How does a binder grip a surface that is greasy in the middle and charged at the edges? This site on cellular retinoic acid binding protein 2, from Neognathae birds, sets hydrophobic helix and loop residues beside lysine and arginine. The binder is a nanobody. All structures and outcomes here are model predictions, untested by experiment.

Target: MPNFSGNWKMKSSENFEELLKALGVNVMLRKIAVAAAAKPAVEIRQDGESFYIRTSTPVRTTEIRFRVGEEFEEQTVDGRPCKSLARWESEKKMVCEQRLLRGDGPKTGWAREMSSDGELILTMTADDVVCTRVYIRE

Starting nanobody: QVQLVESGGGLVQPGGRLRLSCAASGFSFRIDFMQWYRQSPGTERELVAAIAVEVGISDYGDSVKGRFTISRDNAKTTVYLEMNSLKPEDTATYYCSAQTGGQQYWGRGTQVTVSS

Numbering runs sequentially along each chain, without an antibody scheme. Each round makes a swap in the incumbent, the best nanobody so far.

Round 1. Rank E54L against the starting design: which binds more strongly?

Prediction: Neither; they look equivalent. In CDR2, glutamate grazes target P58. Leucine rests against it more fully, but to no evident benefit, so glutamate stays.

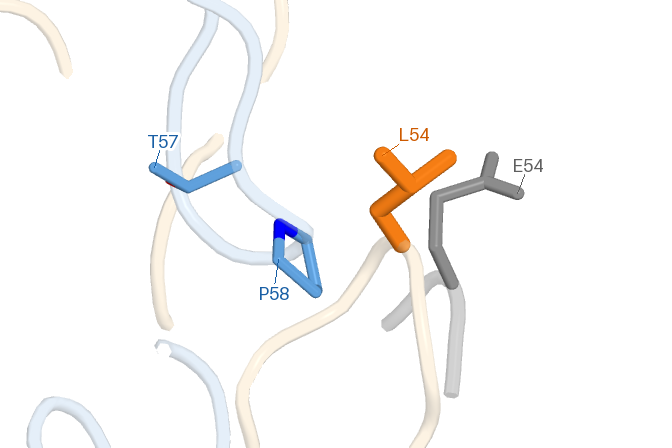
E54L near target T57 and P58, with the old side chain gray, the new one orange and target residues blue. Dashes in these pictures mark polar contacts in a single prediction; the discussion ignores those that don't recur across predictions.

Round 2. Does Q99A push affinity up or down?

Prediction: Neither direction, it seems. This CDR3 glutamine only brushes target L29. Alanine makes no lasting contact, while binder R30 gains a hydrogen bond to the backbone of target V59. The incumbent stands.

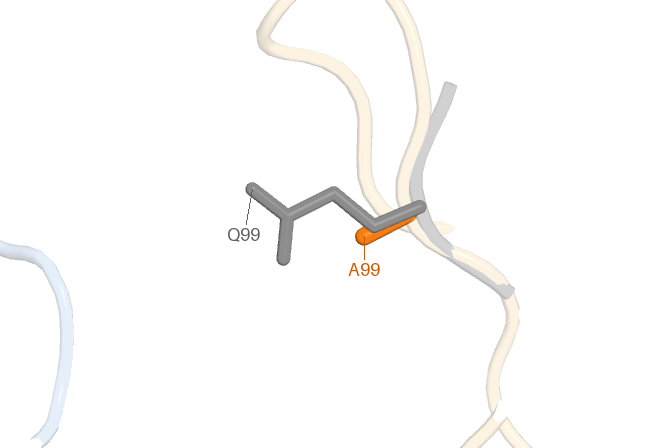
Q99A, with the old binder overlaid on the new pose and no target residue close enough to draw.

Round 3. Would V55S hurt the binder's grip?

Prediction: No, it would improve it. Valine and serine both lie against target P58, so the contacts leave the gain unexplained. A smaller, polar residue may suit this CDR2 position. V55S joins the incumbent.

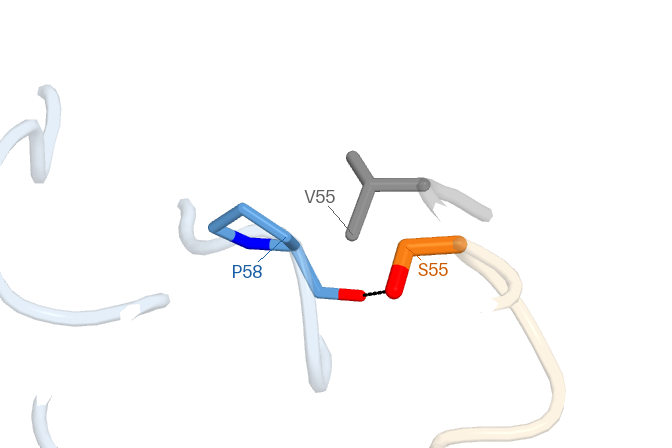
V55S beside target P58.

Round 4. Which binds more strongly, D59V or the incumbent?

Prediction: The incumbent, by far. The CDR2 aspartate lies against target M28 and I32, and in the starting design it also pairs with target K31. With valine, no reliable binding pose emerges. Charge or shape may matter here, despite the greasy neighbours.

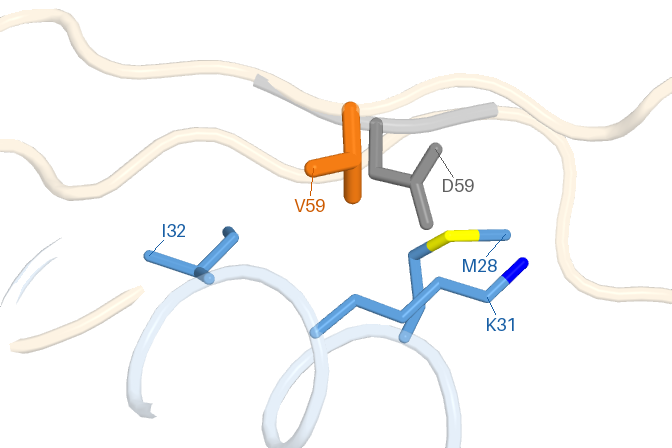
D59V with target M28, K31 and I32.

Round 5. Which way does G101Q move affinity?

Prediction: Up. The CDR3 glycine skims target Q75 and G79. Glutamine extends that light contact to target R80 and P81, plausibly adding useful surface. G101Q is kept.

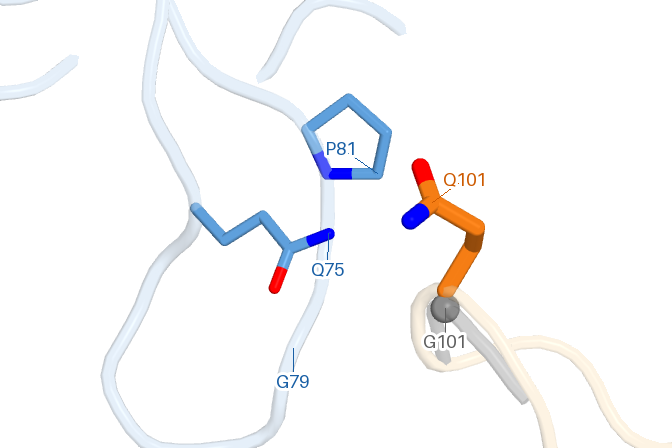
G101Q with target Q75, G79 and P81.

Round 6. Would S55L loosen the binder's hold?

Prediction: Yes, greatly. Serine sits against target P58, whereas leucine meets target A36 instead. Since serine also beats valine, greasy bulk seems to fit poorly beside the proline.

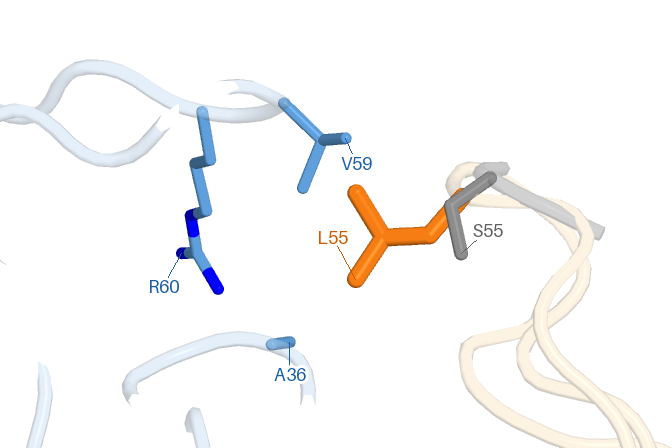
S55L with target A36, V59 and R60, the old binder overlaid on the new pose.

Round 7. How does D32N rank against the incumbent?

Prediction: The incumbent binds much more strongly. The CDR1 aspartate lightly touches target V59 and R60. Asparagine hydrogen-bonds to the V59 backbone, but binder Q35 loses its hydrogen bond to target N26, and binder S55 leaves target P58. With size nearly unchanged, losing negative charge near the arginine is a likely cause.

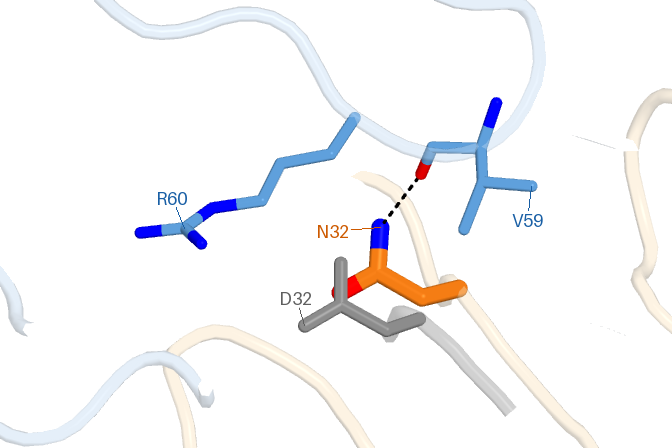
D32N beside target V59 and R60.

Round 8. Does D32Y raise or lower affinity?

Prediction: It lowers it sharply. Tyrosine presses more closely than aspartate against target V59 and R60 and hydrogen-bonds to the backbone of target T61, while binder E54 settles against target P58. Yet binder Q35 and S55 lose the same contacts as before. Extra surface apparently cannot replace the acid.

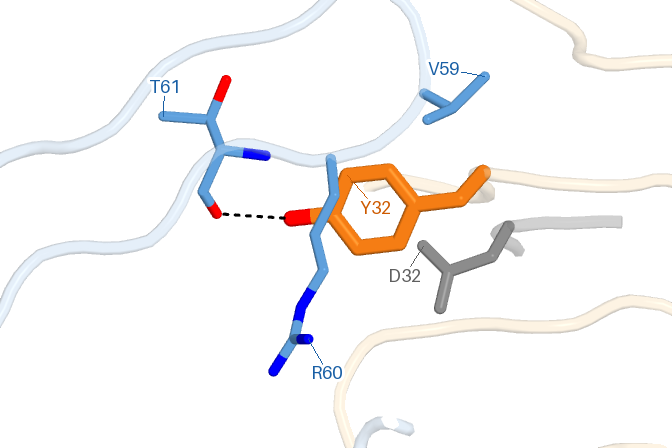
D32Y with target V59, R60 and T61.

Round 9. Would A50Y harm binding?

Prediction: Yes, severely. This CDR2 alanine nestles against target M28. With tyrosine the complex has no dependable pose, suggesting there is no room for a ring.

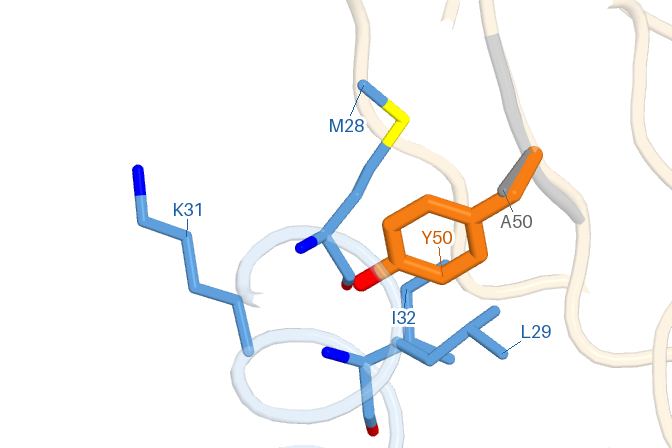
A50Y with target M28, L29, K31 and I32, the variant overlaid on the earlier pose.

Round 10. Rank G102D against the incumbent: which holds tighter?

Prediction: The incumbent, by a wide margin. The CDR3 glycine forms a backbone-to-backbone hydrogen bond with target G79, whereas aspartate merely grazes target Q75 and G79. Binder R30 gains a bond to the backbone of target P58, but binder Q35 and S55 lose their hold on target N26 and P58. The close backbone approach may require glycine.

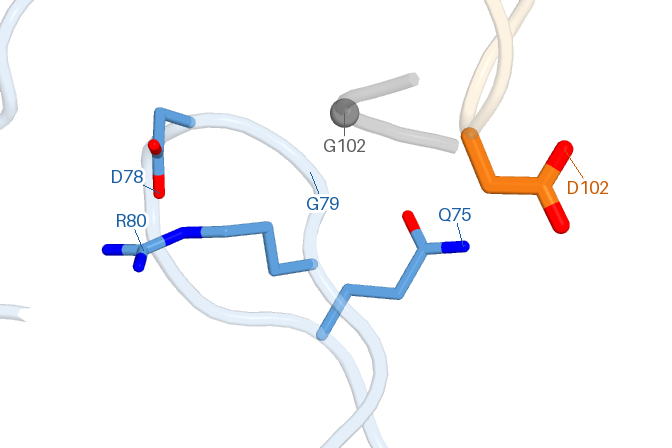
G102D with target Q75, D78, G79 and R80.

Round 11. Does D32S send affinity up or down?

Prediction: Far down. Serine gives up the light contact with target V59 and R60, and binder S55 again slips off target P58. Similar, larger and smaller neutral residues all fare badly, which points to the charge.

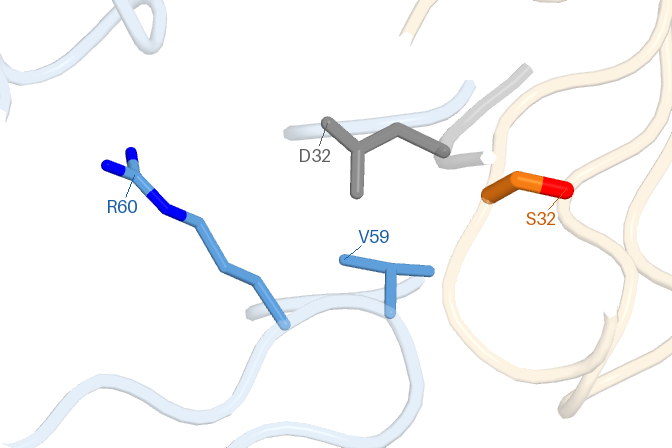
D32S near target V59 and R60.

Round 12. Would S58D weaken the grip?

Prediction: No, binding should hold steady. Serine and aspartate alike only skim target I32, so this CDR2 position seems peripheral. Serine stays.

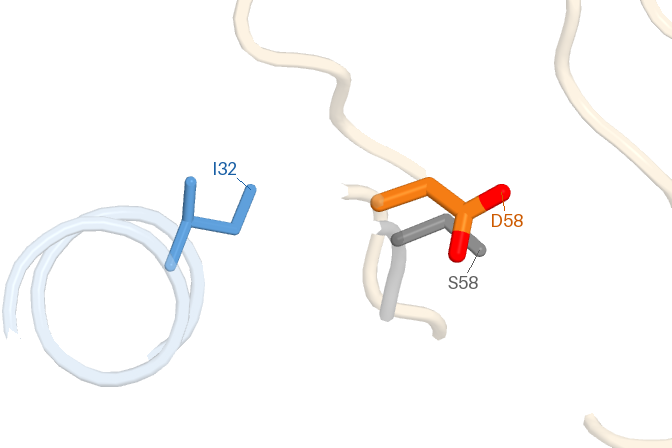
S58D beside target I32.

Round 13. Which ranks higher, F33L or the incumbent?

Prediction: The incumbent binds far better. The CDR1 phenylalanine fits against target L29, I32 and V59, while leucine scarcely reaches the latter two. Binder L47 picks up target L29, but binder Q35, A50 and G102 lose their contacts with target N26, M28 and G79, respectively. The broad ring probably seats the whole interface.

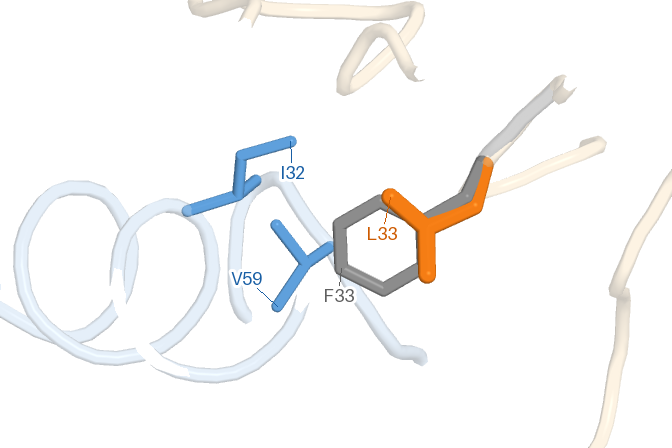
F33L with target I32 and V59, the old binder overlaid on the new pose.

Round 14. On the present incumbent, which way does E54L push affinity?

Prediction: Up. Glutamate brushes target P58 and V59, whereas leucine lies snugly along target P58, V59 and R60. Binder D32 gains a salt bridge with R60, and binder S55 gains hydrogen bonds to the P58 backbone. This swap is neutral in round 1, so its value seems to depend on V55S, G101Q or both. E54L is kept.

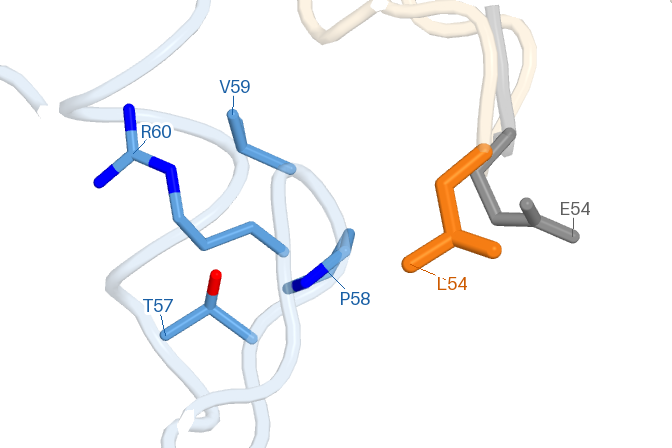
E54L with target T57, P58, V59 and R60.

Round 15. Would Q99L cost the binder any grip?

Prediction: No, it would strengthen it. Leucine, like glutamine, only brushes target L29, though binder D32 now sits against target V59. The contacts explain little. Since alanine brings no gain earlier, a larger nonpolar group may suit this greasy edge. Q99L is carried forward.

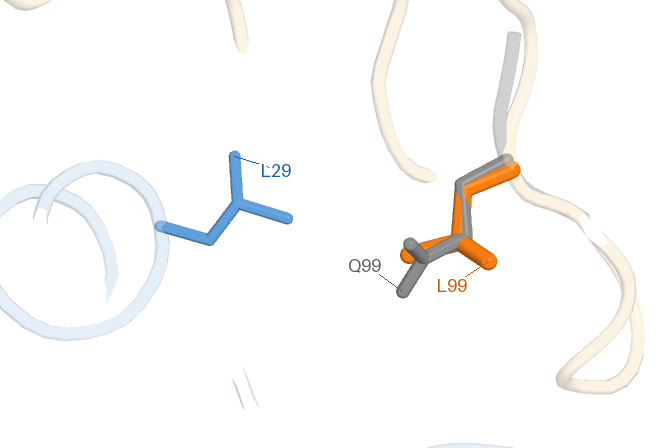
Q99L near target L29.

Round 16. Rank S28T against the incumbent: which is stronger?

Prediction: They look equivalent. Neither residue at this CDR1 position keeps contact with the target, so the added methyl probably has nothing to act on. Serine stays.

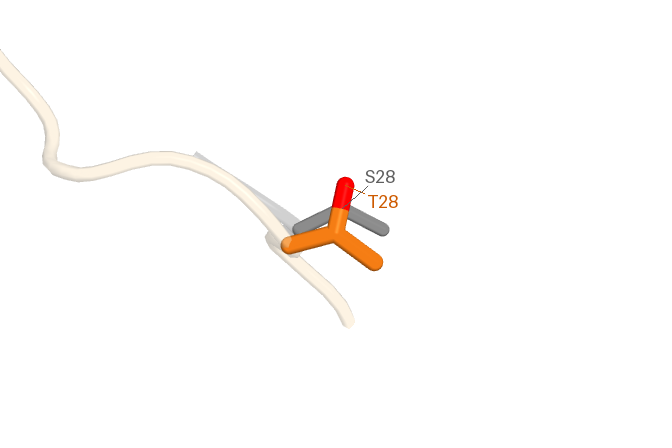
S28T, with no target residue close enough to draw.

Round 17. Does G102I move affinity up or down?

Prediction: Steeply down. Isoleucine loses glycine's backbone bond to target G79 and finds no stable substitute. Binder A52 also leaves target V59, and binder L54 leaves target V59 and R60. As with aspartate, a side chain seems to obstruct the approach.

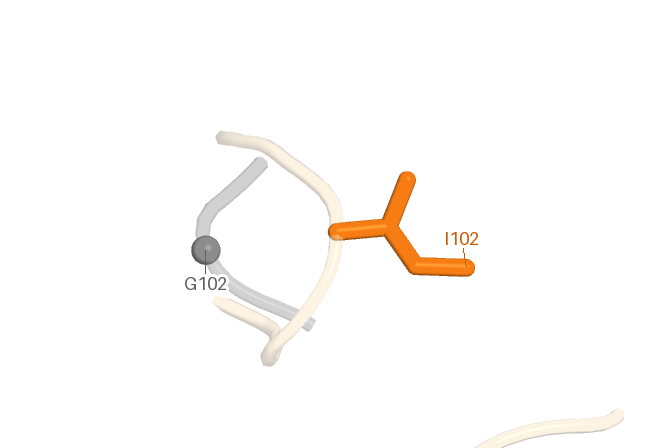
G102I, with the old binder overlaid on the new pose and no target residue close enough to draw.

The best design is E54L+V55S+Q99L+G101Q. It is predicted to bind far better than the start, with a confidently modelled interface.

Final nanobody: QVQLVESGGGLVQPGGRLRLSCAASGFSFRIDFMQWYRQSPGTERELVAAIAVLSGISDYGDSVKGRFTISRDNAKTTVYLEMNSLKPEDTATYYCSALTQGQQYWGRGTQVTVSS

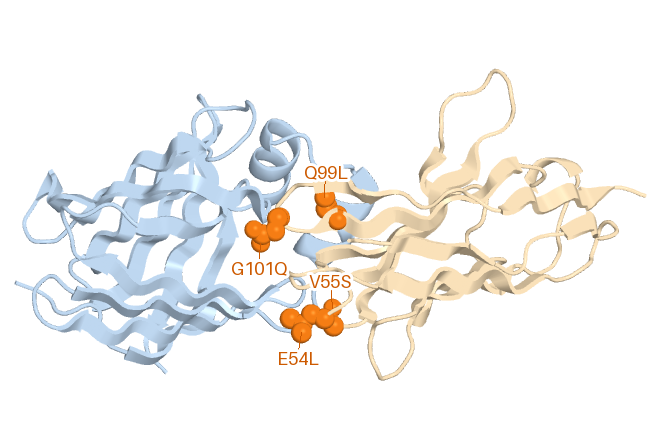
The final complex, with the target pale blue, the binder pale orange and side chains that differ from the start as orange spheres.

What does this target want? The predictions favor an aromatic ring at binder position 33, spanning target L29, I32 and V59. Against the target's M28 and I32, they favor keeping the binder's small A50 and acidic D59, supported by L47 and I57.

Along the target's P58 to R60 stretch, they favor a hydrophobic leucine at binder position 54, a small serine at 55 to hydrogen-bond with the backbone, and aspartate at 32 to pair with the arginine. In CDR3, they favor leucine at 99 near target L29, glutamine at 101 against target P81, and glycine at 102 to meet the backbone of target G79.

The swaps to avoid, on these predictions, are those that remove the binder's acids at 32 or 59, shrink the ring at 33, add bulk at 50 or 55, or put a side chain on 102.